Scientist: The target is an SMI1/KNR4 family protein from Flavobacteriales, and the binder is a nanobody, each numbered sequentially along its chain.

Target: MEYKFTTNPYGQKNMSDKMFGIDVATLSQEDWALEGIGWDEWTVEEIQMIIDESKALQGNQTYTYQIVGSDLIIIIDRPLGAYFFSARSEKEEADIIWSFDKFIDFMEQFKAFVRENS

Starting binder: QVQLVESGGGMVQPGGSLRLSCAASGFTVYDYLMSWVRRAPGKGPEWVSYIIPGKNAKIYADSVKGRFTISRDNAKNTLYLQMNSLKPEDTALYYCARVGLNQRNDDAYWGQGTQVTVSS

This is the structural model for those sequences.
């Protein structure tokens, strides 16, 4: 698995509630914007909704999703893929660009993790 | 009340330039995901560009990349689209949109649009 999913992405010692995300200590510099994923209250239903909306896109439609706790913005466009914009970045372009298939595969794996740990 | 008023369209020859404006009221443009969308005759809506709330990050559709520039003027609460090297296929009704995050485009706020016609 390319990314290490965890219930404690930020390594907090006194955390009582699970936070589903990627272990930020394992993120490469090119993928660092993914640290923002853990700031949402992820459910299987929410992840499935994002997958379904993304797959339903036709032509030049887009789907947009914001992770409220980190303000990470994801814009999904079926022909071009998924664009990630970190609120902590000063770049004038996307921080991460994934192909559509990579984005869906990531979300399916993340969904499986969330399902298994809920 | 949220309002978006587009202007700056017109007729231009291929290779020409136009600057579209979108005057916004009822909200602060800087705080929202803003987009330009176009609708060519007989076609559905086609996104052109986005500008990210709270920062200067932008994206463009491949068909306009390198030719179009999205920007905003926070003092005037106005969104712009600078269009250079215009082609006949850029002929469309151009809309300014406030795009809701976690929403489909059909839930966005739109203006009436401004017509751009590129013909030789």

Where is the site?

Colleague: On target strands carrying T64, Q66, I75 and F85, plus neighboring loops. All structures and outcomes here are computed predictions, with no binding measured.

Scientist: Step one makes I59S and R104K in the binder. I59 in CDR2 rests against target I75, Y83 and F85; R104 in CDR3 has no steady partner. Is this a weaker binder?

Colleague: Yes, predicted weaker, with no reliable placement. Serine probably leaves that hydrophobic patch uncovered, though either substitution could be responsible.

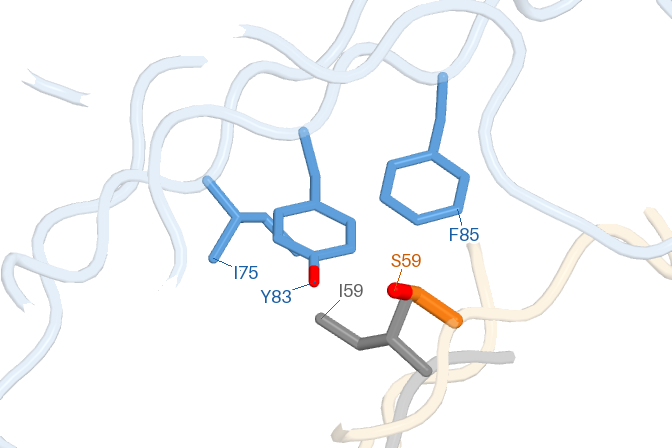
I59S beside target I75, Y83 and F85, with the old side chain gray, the new orange and target residues blue. Each close-up shows one of several predicted models, with close polar atoms joined by dashes; the text follows the consensus of the predictions, so the two can differ.

Scientist: In CDR3, N102 hydrogen-bonds to the backbone of target T64 and Q66. Could N102T boost binding?

Colleague: No, predicted binding falls, and the pose becomes uncertain. Threonine may fit this version of the loop poorly.

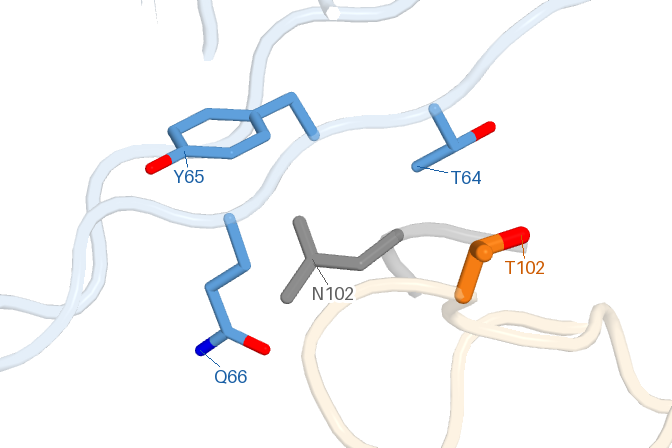
N102T near target T64, Y65 and Q66.

Scientist: In CDR2, K55 bonds to target S86's backbone, and A57 touches target F85 and E92. Do K55S and A57R make the binder stick better?

Colleague: No, modelled binding is worse, without a settled pose. Arginine's bulk or the loss of lysine's bond might explain it.

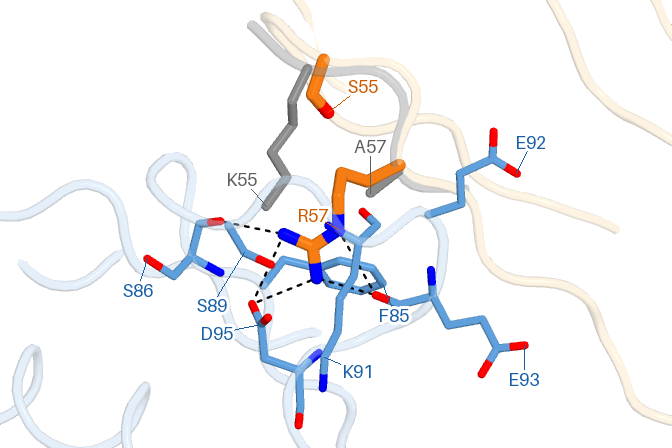
K55S and A57R near target F85, S86 and E92.

Scientist: In CDR3, L101 lies against target Q66 and I73, while Q103 grazes target Y63 and T64. What would you expect from L101G with Q103G?

Colleague: Stronger predicted binding, making this the best design so far. Both glycines touch only lightly. Binder G100 shifts its backbone bond from target T64 to Q66, and binder Y50 and V99 gain packing against T64, though some packing elsewhere goes. Flexibility may let the loop resettle.

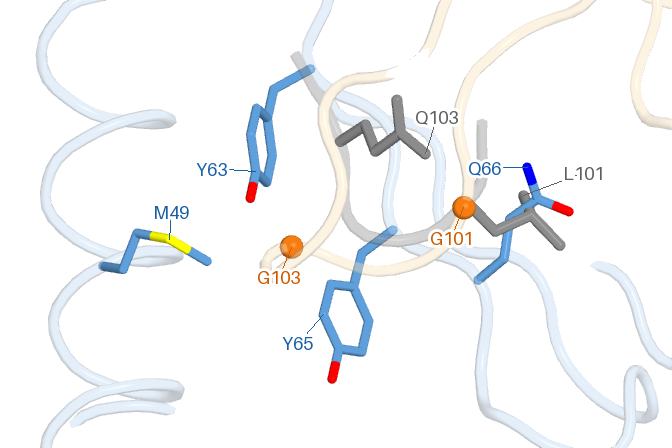
L101G and Q103G near target Y63, Y65 and Q66, with the old binder overlaid on the new pose.

Scientist: N105 in CDR3 has no lasting contact. Does adding N105L render the binder less effective?

Colleague: No, it is predicted more effective, and the substitution stays. Leucine brushes target T62, and framework W47 regains contact with target D77. Such small changes don't clearly explain the gain.

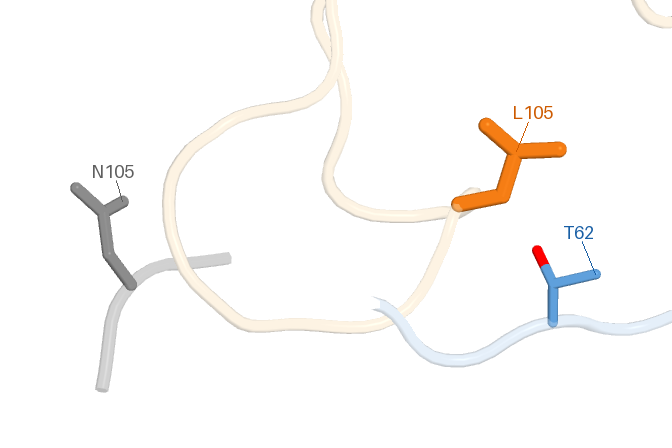
N105L near target T62, with the old binder overlaid on the new pose.

Scientist: Its neighbor D106 just reaches target Q61. Does D106L weaken binding?

Colleague: No, computed binding strengthens, so this is kept too. Leucine packs against Q61, while binder W47 and L105 gain backbone pairing with target N60 and T62, respectively. Leucine is probably easier to bury here than a charged aspartate.

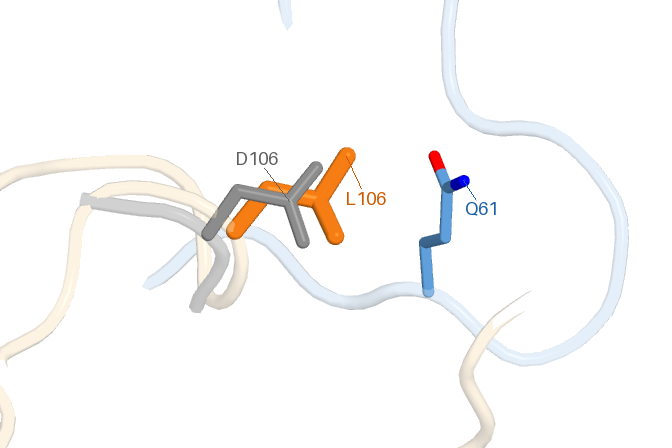
D106L beside target Q61.

Scientist: In CDR2, I52 contacts target F85, and K55 now bonds to the backbone of target S86 and S89. Could I52P with K55Y boost binding?

Colleague: No, predicted binding drops far below the best design so far, with no dependable pose. Proline may distort CDR2, or tyrosine may fail to replace lysine's bonds.

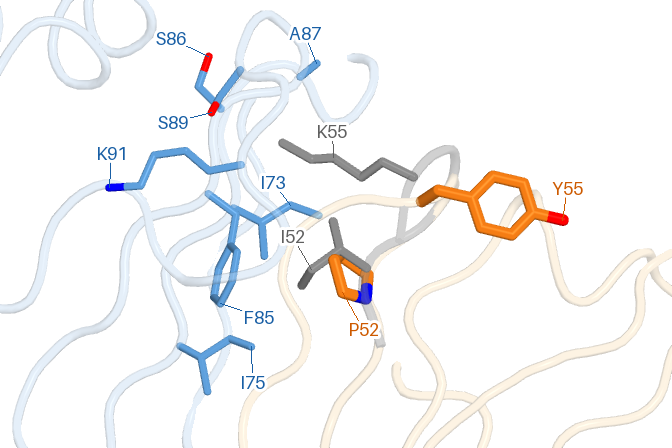
I52P and K55Y overlaid on the earlier pose, near target F85, S86 and S89.

Scientist: Binder G103 now pairs its backbone with target T64. Does G103R make it stick better?

Colleague: No, modelled binding is far worse, and placement is uncertain. This lone substitution suggests that the pairing depends on glycine's small size or unusual backbone angles.

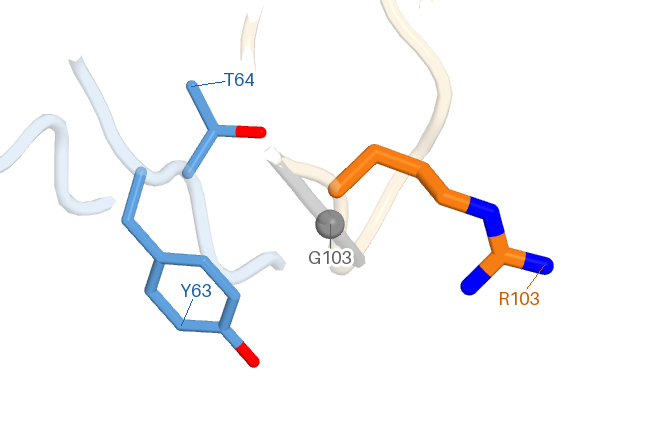
G103R beside target Y63 and T64.

Scientist: Binder G101 skims target T64 and Q66. What should G101K do, if anything?

Colleague: Probably nothing: the prediction is about level, so glycine stays. Lysine forms a salt bridge with target D40 and bonds to Q66, but binder N102 and G103 each lose a hydrogen bond. The changes may cancel.

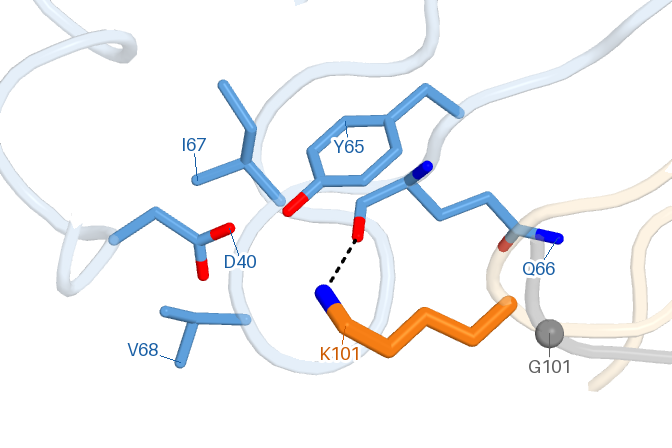
G101K near target D40 and Q66.

Scientist: Binder G100 lightly touches target Q66, and G103 pairs with target T64. Do G100K and G103K render the binder less effective?

Colleague: Yes, far less in the prediction, which finds no convincing pose. Given G103R, I suspect the loss of G103.

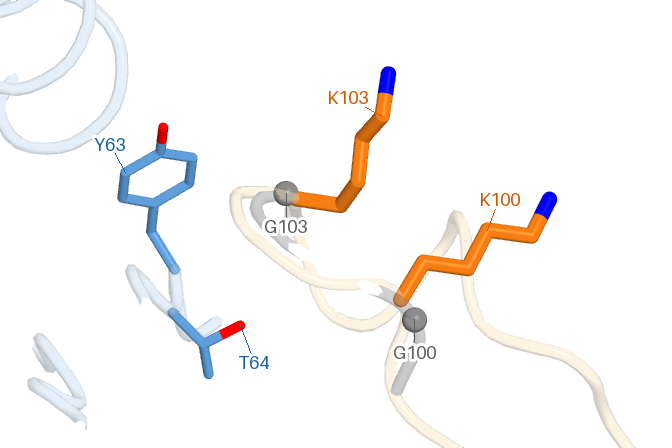
G100K and G103K near target Y63 and T64.

Scientist: In CDR3, V99 packs against target T64, G101 skims T64 and Q66, and L105 pairs with T62's backbone. Do V99L, G101P and L105S weaken binding?

Colleague: Yes, predicted binding is much weaker. Serine keeps the T62 pairing, but L99 only grazes T64, and binder W47 and G103 each lose a backbone bond. Proline's rigidity or the loss of L105 could unsettle the loop.

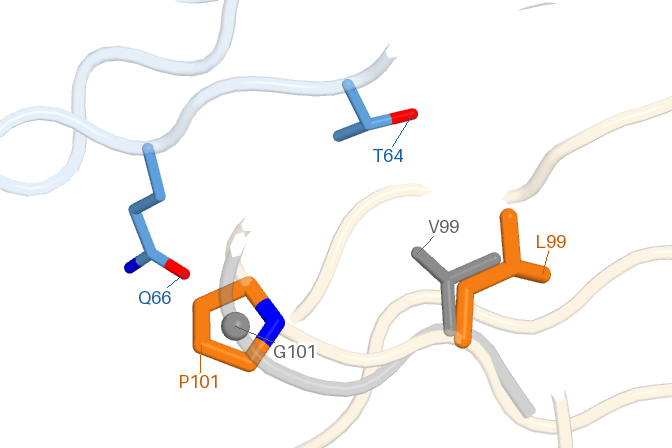
V99L and G101P near target T64 and Q66.

Scientist: K58 in CDR2 pairs backbones with target E92. Could K58W boost binding?

Colleague: No, it is expected to reduce it. Tryptophan keeps the pairing and leans on E92, but binder N56 loses its packing there. Lysine's charge may better suit this acidic loop.

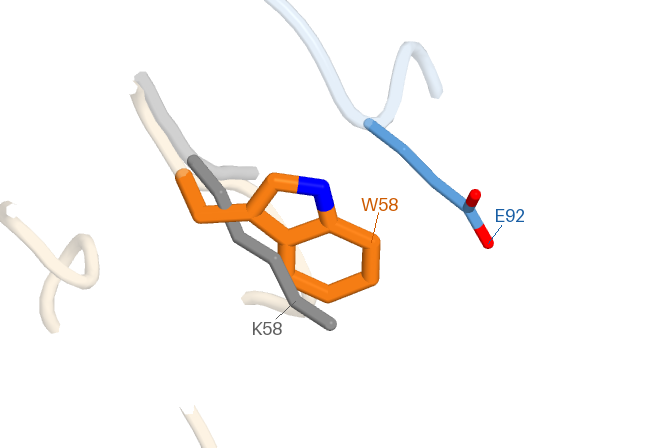
K58W beside target E92.

Scientist: Binder I52 touches target F85, G101 skims target T64 and Q66, and R104 now contacts target Y63 and salt-bridges target E53. Do I52L, G101L and R104L improve binding?

Colleague: No, computed binding is far worse. The leucines all pack, against target I73, F85, Q66 and Y63, but the salt bridge disappears, as does binder V99's packing. The lost charge pair is a plausible cause, though not isolated.

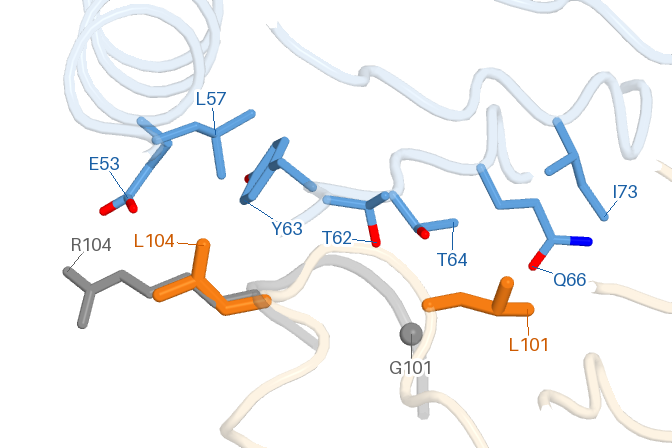
G101L and R104L near target E53, Y63 and Q66.

Scientist: In CDR2, Y50 bonds to target T62 and touches T64 and I75, while N56 bonds to target E92. Binder N102 contacts target Y65 and Q66. What would you expect from Y50R, N56H and N102F?

Colleague: Much weaker predicted binding, with no trustworthy placement. Each replaces a hydrogen-bonding residue, and arginine may bury a charge beside hydrophobic I75.

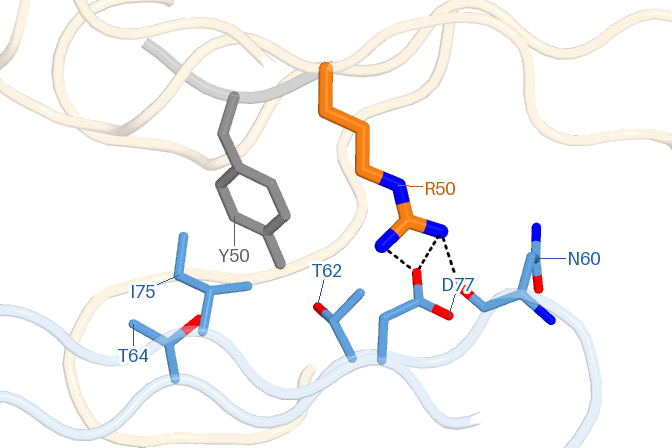
Y50R near target T62, T64 and I75.

Scientist: Binder A57 sits against target F85 and E92, and G101 still skims target T64 and Q66. Do A57M and G101F make the binder less effective?

Colleague: Yes, far less, as modelled. Methionine touches target F85 and K91, and phenylalanine engages Q66, but binder N56 and V99 lose packing and G103 loses a bond. The larger side chains may displace their neighbors.

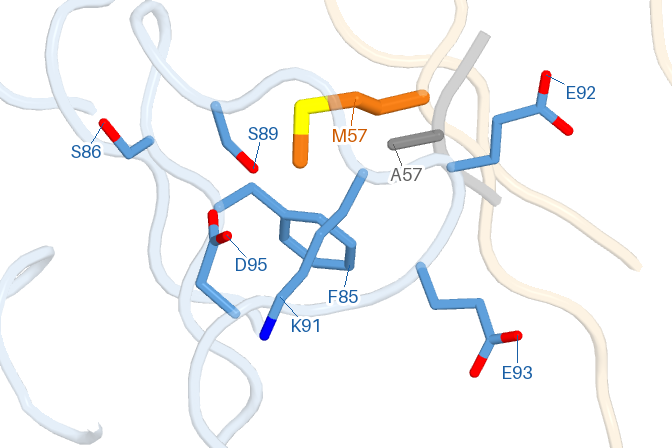
A57M near target F85, K91 and E92.

Scientist: Binder I59 covers target I75, Y83 and F85; G100 grazes target Q66; N102 touches target Y65 and bonds to Q66. Do I59L, G100K and N102V make a weaker binder?

Colleague: No, a stronger one by prediction, and all three carry forward. L59 covers the same patch, K100 brushes target T64, and V102 rests on Y65 without the Q66 bond. Binder V99 loses packing and G103 a bond, so the contacts don't explain the gain; better hydrophobic fit is one possibility.

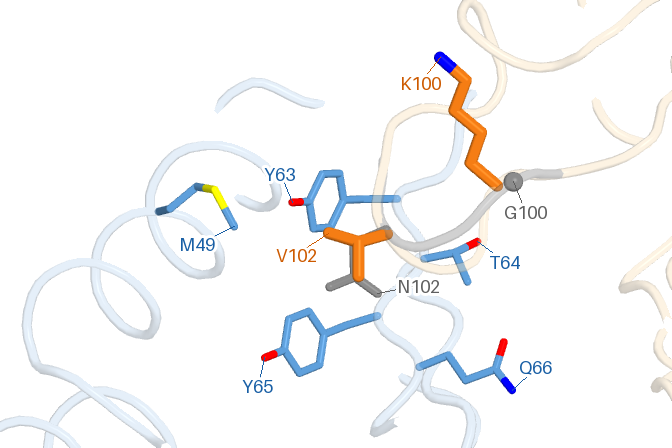
G100K and N102V near target T64, Y65 and Q66.

Scientist: Binder Y50 bonds to target T62 and touches I75, and G103 still pairs with target T64. Could Y50R with G103V boost binding?

Colleague: No, predicted binding falls sharply, leaving no clear pose. Both positions feature in earlier losses, so either could be responsible.

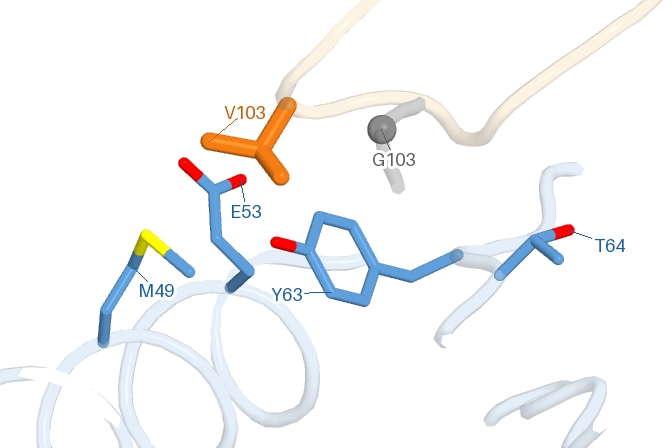
G103V overlaid on the earlier pose, near target Y63 and T64.

Scientist: Which design is best overall?

Colleague: The one carrying I59L, G100K, L101G, N102V, Q103G, N105L and D106L. It is predicted to bind far better than the start, with a confidently modelled interface.

Its sequence: QVQLVESGGGMVQPGGSLRLSCAASGFTVYDYLMSWVRRAPGKGPEWVSYIIPGKNAKLYADSVKGRFTISRDNAKNTLYLQMNSLKPEDTALYYCARVKGVGRLLDAYWGQGTQVTVSS

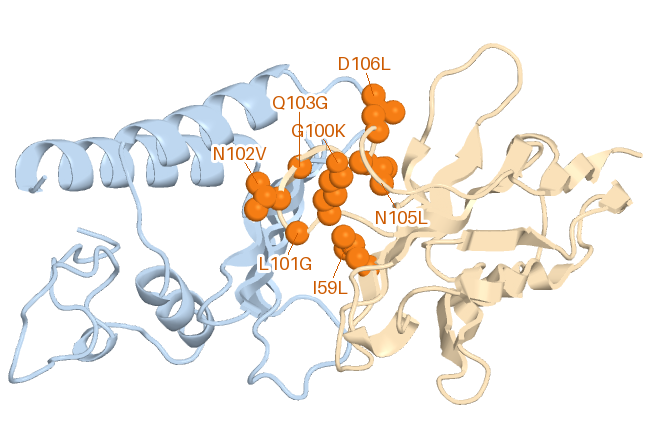
The final complex, with the target pale blue, the binder pale orange and substituted side chains as orange spheres.

Scientist: What does this target want from a binder?

Colleague: The predictions favor a CDR3 whose backbone pairs with the target's: binder G101, G103 and L105 with target Q66, T64 and T62. Every replacement of G103 accompanies a large loss, whereas position 101 tolerates lysine. Leucines at 105 and 106 each help individually, and R104 probably earns its place by pairing with target E53.

In CDR2, they favor Y50 against target T62 and I75, isoleucine or leucine at 59 over the hydrophobic patch, and lysine over tryptophan at 58. Keeping I52, K55 and a small residue at 57 also looks preferable, although in CDR2 only position 58 is tested alone. Binder L33 and W47 make contacts too, but are never varied. Avoid bulk that gains a local contact at the expense of neighboring packing and backbone bonds.